Biochemist: The site has a conspicuous phenylalanine, one residue from the end of the target, the glutamate synthase alpha subunit C-terminal domain-containing protein of Candidatus Bathyarchaeota archaeon. The binder is an antibody Fv.

Target: MQKNAGNRLGASMTGGKIIVSGVVDELMPTFTVDAMKKKTKVDDTFKAEGPFYVFLGDLAENGNGKLFISKANNPQLTKYDKFL

Starting Fv: VH: QVQLTESGPGLVAPSQSLSITCTVSGFSLTNYMVHWVRQPPGKGLEWLVVILPKGKGVYNSALKSRLSISKDNSKSQVFLKMNSLQTDDTAMYYCARGEVMDYWGQGTTLTVSS VL: DIELTQSPATLSVTPGDSVSLSCRASQSVYKYLHWYQQKSHESPRLLIKYASRLQSGIPSRFSGSGSGTDFTLSINSVETEDFGMYFCQQDYGENLTFGGGTKLEIK

Predicted complex (target, then binder):
């Protein structure tokens, strides 16, 4: 299941998807907020309920990976609303 | 090696517009946001605006009606325009990289004087 | 806007002293509080990010603590190159704001 994440979430990520439904400590500065999504696919039969902040990176690696981070469990991320 | 360099007109008359440029190297503007921050002589720091990697500007709400930010990714340049200048716009103008401003330019002085 | 109040405004110390600089936010900024040093005629220099994380290249005598509304920058055994202005900055709010600064001076 989705768990809490530390301060290296998505480090060196070049692609793919990470879904964090728990608490996130810190995002790396090489991730940028991309979107807000209501749901995201976990597998062919299950979607995780959001809302999620979606971050793109790791940009230092020219990555196209996406981090989906729960808004409800990370109220500090409302700071990113100004960038959406 | 990350560098930011501001350039601007130095002296401008009141009511005119400021145009200043931040030229960057050692990183891509498609990957990092860039801020503009100013500092009046002997005073503190005031955040003006940030431009996101995708090109969206987010403005200090008190100054939004007078500010415009844009960039040219291929030239590694960020452009700030400020309209309706007054003498209290006199300051050092800095650009800085990143969500947390980890690299700053040396600044360019703007004096608004008749 | 989230107001940041720094105290004291001026702190006079002798090299070797240990000091603490205060920054208080008018509302919670969680850990989105950063510290900068600015020496005379220089650009600001990032010292501490996210309240407590030391920026690469910054001496370990600098440390930060706090969360929410009350934050502290500590300098263990001040060195002569440490004199100058110190600013806190938050990026939680709609507008990014800086504190008024603390001047660290010799004496």
């Amino acid at each position: 299941m989705q768990k809490n994440a530390g301060n290296r979430l998505g480090a060196s990520m070049t692609g793919g998807k990470i879904i964090v439904s728990g608490v996130v400590d810190e995002l790396m500065p090489t991730f940028t907020v991309d979107a807000m999504k209501k749901k995201t696919k976990v597998d062919d039969t299950f979607k995780a309920e959001g809302p999620f902040y979606v971050f793109l990176g790791d940009l230092a690696e020219n990555g196209n990976g996406k981090l989906f981070i729960s808004k409800a469990n990370n109220p500090q991320l409302t700071k990113y609303d100004k960038f959406l | 090696q990350v560098q930011l360099t501001e350039s601007g007109p130095g002296l401008v008359a009141p009511s005119q517009s400021l145009s200043i440029t931040c030229t960057v190297s050692g990183f891509s503007l498609t990957n990092y946001m860039v801020h503009w921050v100013r500092q009046p002589p002997g005073k503190g720091l005031e955040w003006l605006v940030v431009i996101l990697p995708k090109g969206k500007g987010v403005y200090n709400s008190a100054l939004k009606s007078r500010l415009s930010i844009s960039k040219d990714n291929s030239k590694s340049q960020v452009f700030l325009k400020m309209n309706s200048l007054q003498t209290d716009d006199t300051a050092m103008y800095y650009c800085a990289r990143g969500e947390v401003m980890d690299y700053w330019g040396q600044g360019t002085t703007l004096t608004v004087s008749s | 806007d989230i107001e940041l109040t720094q105290s004291p405004a001026t702190l006079s110390v002798t090299p070797g002293d240990s000091v603490s600089l205060s920054c208080r936010a008018s509302q919670s900024v969680y850990k989105y509080l950063h510290w900068y040093q600015q020496k005379s005629h220089e650009s600001p220099r990032l010292l501490i990010k996210y309240a407590s994380r030391l920026q690469s290249g910054i001496p370990s005598r600098f440390s930060g603590s706090g969360s929410g509304t009350d934050f502290t920058l500590s300098i263990n055994s001040v060195e002569t190159e440490d004199f100058g202005m110190y600013f806190c900055q938050q990026d939680y709010g709609e507008n990014l704001t800086f504190g008024g600064g603390t001047k660290l001076e010799i004496k």

I number each chain sequentially, using H: for heavy, L: for light and no prefix for the target. How do they meet?

Structural biologist: All structures and outcomes here are computed predictions, not measurements. That phenylalanine, F83, lies against CDR-H2. In the same helical stretch, K79 pairs with H:E99 and L:D91. CDR-H1 touches L59, and CDR-L2 faces the acidic D25 and E26.

Biochemist: Does H:L52F+L:Y32F weaken the interaction?

Structural biologist: Yes, the prediction is far weaker. H:L52 packs against F83, and L:Y32 against Q76 and K79, but the variant has no reliable placement to compare. A ring at H:52 may crowd F83, though either edit could be responsible.

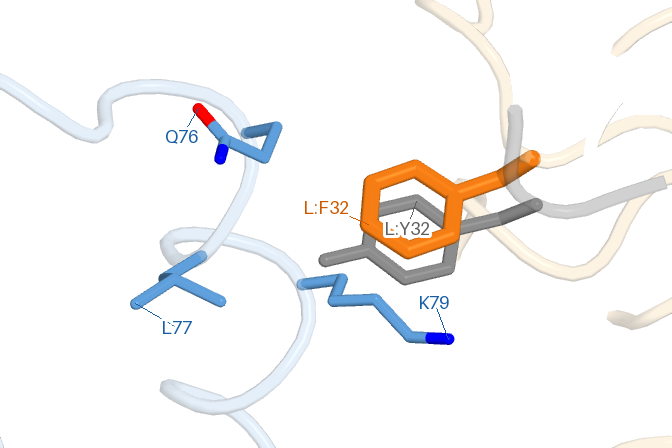
L:Y32F beside Q76, L77 and K79, with the old side chain gray, the new one orange and target residues blue. Only one of the repeated predictions is pictured each time, with dashes for its possible hydrogen bonds; a bond that most other predictions lack is treated as absent in the text.

Biochemist: In which direction does H:N31S+L:Y32L push binding?

Structural biologist: Upward, by prediction, making this the baseline. The small serine stays against L59 and adds a hydrogen bond to its backbone, while H:P53 also reaches L59. L:L32 covers Q76 and K79 as tyrosine did, though L:Y92 loses K79. The new bond may help, but the edits share the credit.

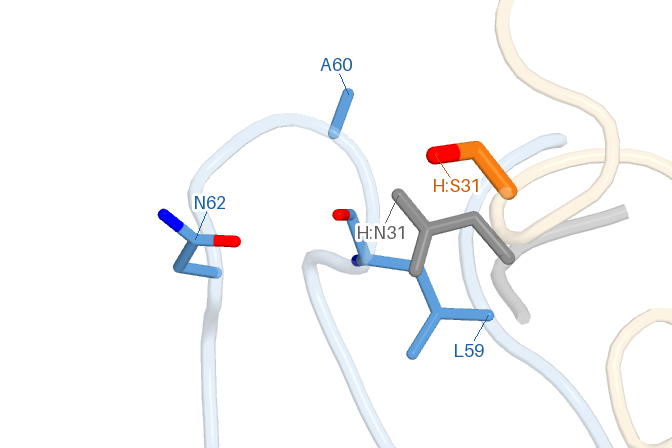
H:N31S with L59, A60 and N62.

Biochemist: With H:V50Y+L:Y92Q, should we expect improvement?

Structural biologist: No, expect a steep decline. In the baseline, H:V50 grazes F83, while L:Y92 rests on Q76 and hydrogen-bonds to T78. The variant finds no convincing pose, perhaps because tyrosine is too large beside F83.

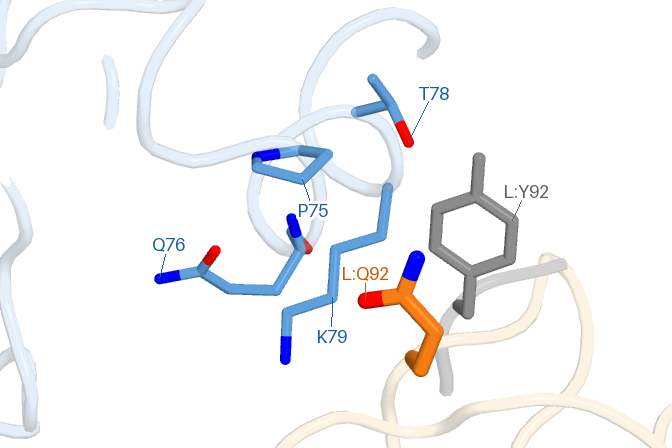
L:Y92Q with P75, Q76, T78 and K79.

Biochemist: After H:K54R+H:G57A, how well does it bind?

Structural biologist: Probably better, and this becomes the baseline. H:K54, paired with D34 at the start, only brushes F83 going into this design. Arginine's long, branched side chain restores that salt bridge, hydrogen-bonds to the V33 backbone and lies against L56. H:P53 gains T32. Neither residue at H:57 holds the target, so arginine seems the likelier cause.

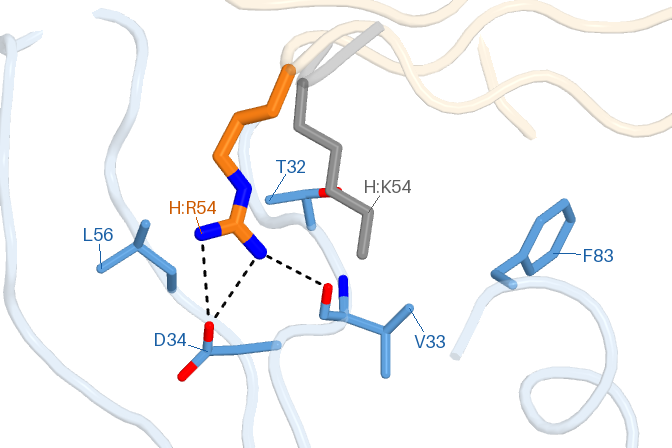
H:K54R with T32, V33, D34, L56 and F83.

Biochemist: Does H:T30H+H:Y32G+H:K56L weaken the interaction?

Structural biologist: Yes, it is predicted to. Histidine finds a hydrogen bond to N62, and leucine touches F83 as lysine did. But glycine removes the ring covering P29 and T30, and the backbone bonds from H:S31 to L59 and H:R54 to V33 disappear. That ring may brace the neighbouring loops.

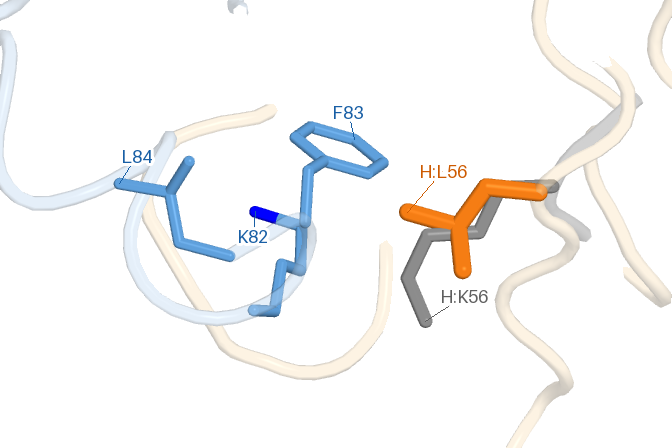
H:K56L with K82, F83 and L84.

Biochemist: Which way does H:S31N+L:R53K push binding?

Structural biologist: Nowhere much in the prediction, so the baseline stays. Asparagine touches L59 without the backbone bond, and lysine preserves the salt bridges to D25 and E26. Either serine's bond matters little alone, or the edits offset each other.

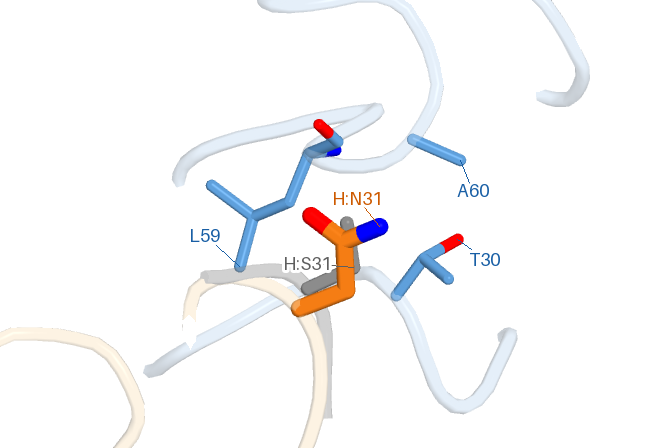
H:S31N with T30, L59 and A60.

Biochemist: Should H:V58Y+L:K49N improve the binder?

Structural biologist: No, expect a large drop. Tyrosine keeps valine's contact with K82 and F83 and adds hydrogen bonds to their backbones. However, neutral asparagine gives up the salt bridge from framework residue L:K49 to E26, while H:P53 loses T32 and H:K56 loses F83. Those losses may outweigh the new bonds.

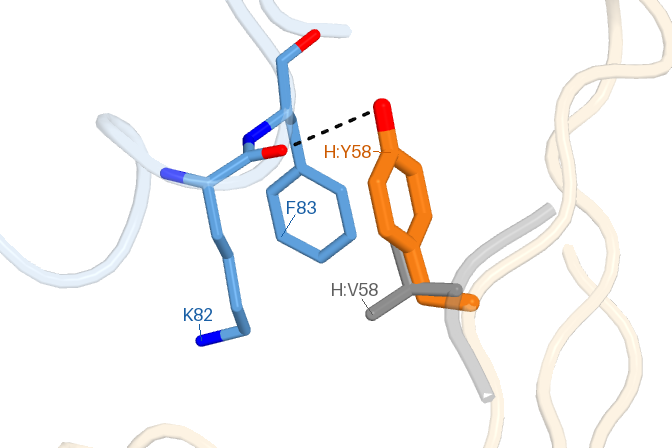
H:V58Y with K82 and F83.

Biochemist: How well does it bind after H:R54S+L:D91E?

Structural biologist: Probably less well. Glutamate retains aspartate's salt bridge to K79, but serine is too short to replace arginine at V33, D34 and L56. That is the visible loss, although the longer acid could also cost something.

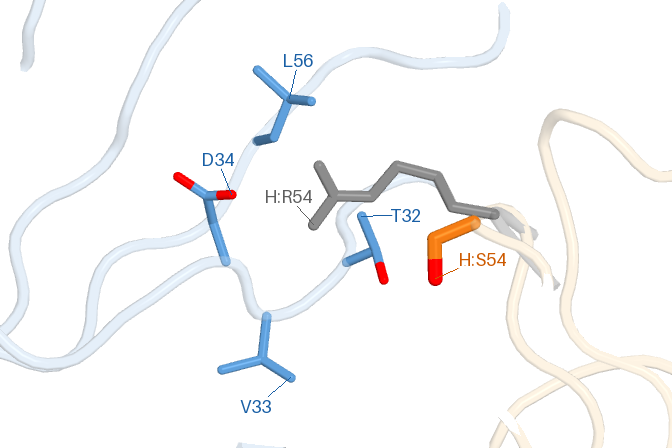
H:R54S with T32, V33, D34 and L56.

Biochemist: Does H:S31L+H:P53Y+L:G93F weaken the interaction?

Structural biologist: Yes, sharply in the model. Leucine's side chain cannot hydrogen-bond to L59. Tyrosine bonds to the F31 backbone but gives up proline's contact with L59, and phenylalanine loses glycine's backbone bond to K82. Contacts with T30 and L56 also go. Added bulk plausibly unsettles these closely fitted loops.

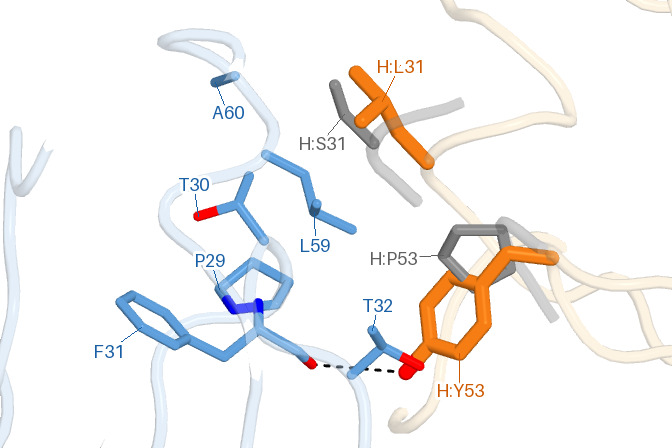
H:S31L+H:P53Y with P29, T30, F31, T32, L59 and A60.

Biochemist: Where does H:L52N+H:R54V+L:Y50S push binding?

Structural biologist: Predicted binding stays put, and so does the baseline. Asparagine still meets F83, joined by H:M33. Valine abandons arginine's contacts and merely grazes T32, while serine lets go of E26. The contacts do not explain why this costs so little, but arginine at H:54 is evidently replaceable in some combinations.

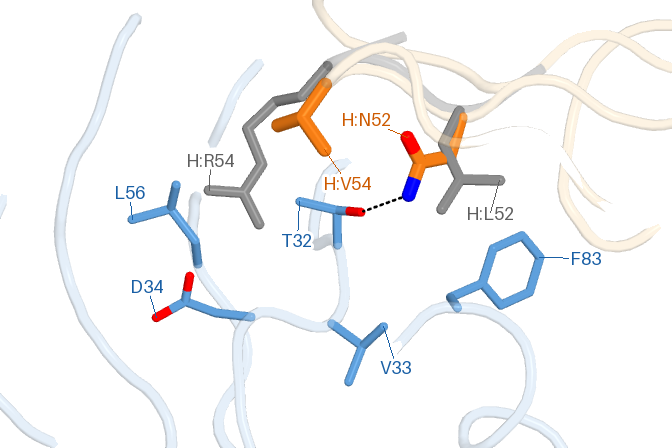
H:R54V+H:L52N with T32, V33, D34, L56 and F83.

Biochemist: Should we expect a gain from H:P53K+H:R54Y?

Structural biologist: No, expect a marked decline. Lysine adds hydrogen bonds to the P29 and F31 backbones, and tyrosine lies on T32 and L56. The links to V33 and D34 vanish, as does H:S31's packing on L59. Since valine at H:54 is tolerated without those links, I suspect the lost proline, which restrains the loop, or the combined bulk.

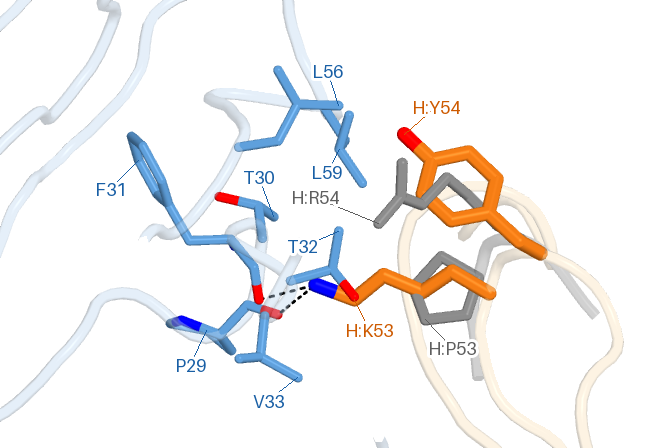
H:P53K+H:R54Y with P29, T30, F31, T32, V33, L56 and L59.

Biochemist: And after L:Y92W+L:L96V, how well does it bind?

Structural biologist: Probably about as well, so neither edit is kept. Tryptophan trades the hydrogen bond to T78 for broader packing across Q76, T78 and K79. Shortening L:L96 removes only a glancing touch on K82.

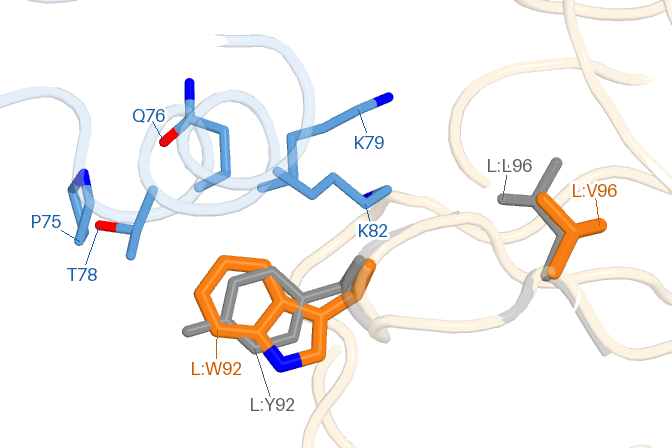
L:Y92W+L:L96V with P75, Q76, T78, K79 and K82.

Biochemist: Does H:S31G+H:L52Y weaken the interaction?

Structural biologist: Yes, the model puts it far lower, with no dependable pose. Glycine removes the side chain that meets L59, and tyrosine replaces the leucine against F83. Both designs with a ring at H:52 lose their pose, suggesting limited room, though each carries another edit.

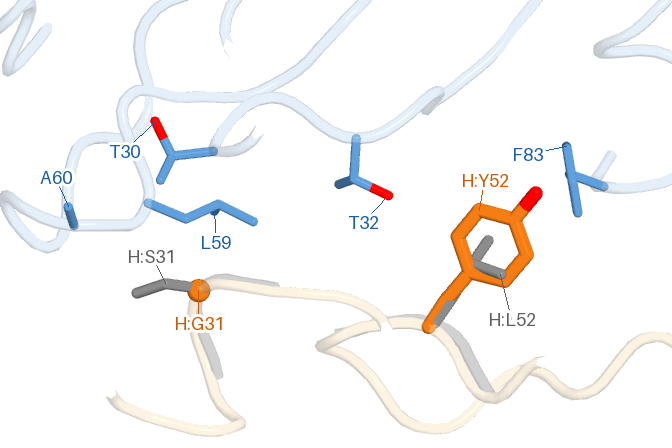
H:S31G+H:L52Y laid onto the baseline's pose, with T30, T32, L59, A60 and F83.

Biochemist: In which direction does H:L52V+L:Y50P move binding?

Structural biologist: Neither, by prediction, and the baseline stands. Valine still reaches F83, consistent with H:52 accepting compact side chains. Proline gives up the ring's contact with E26, and L:R53 loses its salt bridge to D25, apparently at little cost.

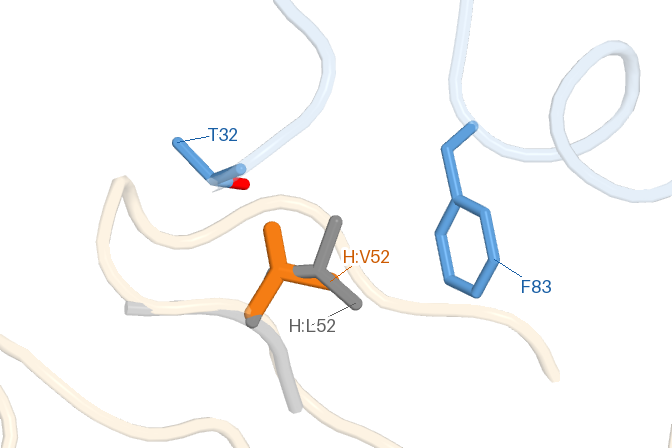
H:L52V with T32 and F83.

Biochemist: With H:V58W+L:R53K+L:E94K, should we expect improvement?

Structural biologist: Yes, improvement is expected, and this becomes the baseline. Tryptophan offers K82 and F83 a broader surface than valine. L:K53 keeps the salt bridges to D25 and E26 and packs against E26, while L:D91 gains a backbone bond to K79. L:94 only skims K82 with either charge. Tryptophan is a plausible contributor, but no design isolates it.

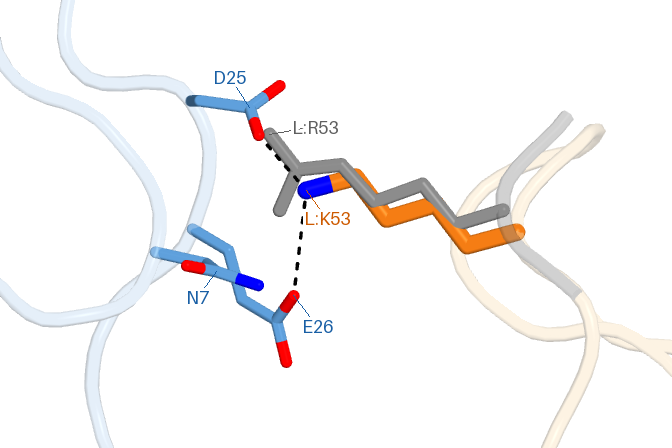
L:R53K with N7, D25 and E26.

Biochemist: How well does it bind after H:D102E+L:Y92S+L:N95T?

Structural biologist: Probably much as before, so these are not kept. Serine surrenders Q76 and T78 and just brushes K79, and L:D91 loses its backbone bond. H:E102 scarcely reaches P29, while L:95 remains off the target. The ring at L:92 seems dispensable here.

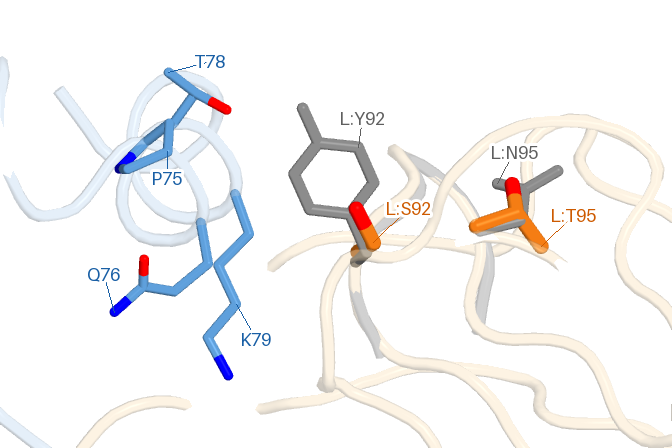
L:Y92S+L:N95T with P75, Q76, T78 and K79.

Biochemist: Which design is best overall?

Structural biologist: The one carrying H:N31S+H:K54R+H:G57A+H:V58W+L:Y32L+L:R53K+L:E94K. It is predicted to bind far better than the start, with a confidently modelled interface.

Final Fv: VH: QVQLTESGPGLVAPSQSLSITCTVSGFSLTSYMVHWVRQPPGKGLEWLVVILPRGKAWYNSALKSRLSISKDNSKSQVFLKMNSLQTDDTAMYYCARGEVMDYWGQGTTLTVSS VL: DIELTQSPATLSVTPGDSVSLSCRASQSVYKLLHWYQQKSHESPRLLIKYASKLQSGIPSRFSGSGSGTDFTLSINSVETEDFGMYFCQQDYGKNLTFGGGTKLEIK

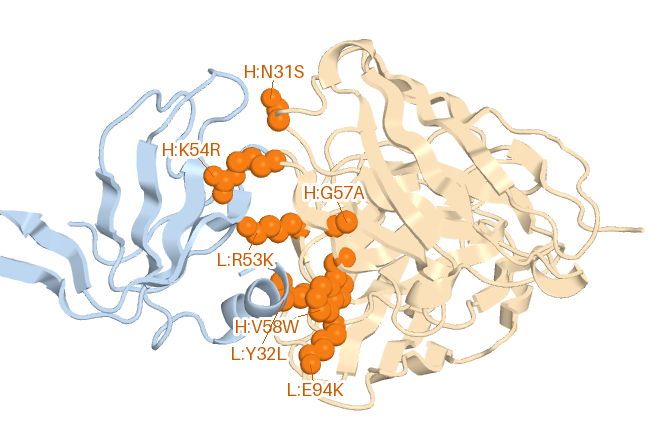
The final complex, target pale blue and binder pale orange, with side chains that differ from the start as orange spheres.

Biochemist: What does this target want from a binder?

Structural biologist: The predictions favor surrounding F83 with compact side chains at H:50 and H:52, and tryptophan at H:58 across K82 and F83. They favor acids at H:99 and L:91 for K79, which stay acidic throughout, and positive charges at L:49 and L:53 for the D25 and E26 loop.

Along the neighbouring surface, the preferred set is serine at H:31 for L59, tyrosine at H:32 over P29 and T30, proline at H:53 and, less strictly, arginine at H:54 for V33 and D34. Leucine at L:32 covers Q76 and K79, and glycine at L:93 bonds to K82 through its backbone. L:50 and L:92 look forgiving.

The predictions argue against rings at H:50 or H:52, bulk at H:53 or L:93, and removing the H:32 ring or the L:49 charge, though each warning rests on combined edits. Extra hydrogen bonds alone are a poor guide, since several designs gain them and still fall in predicted binding.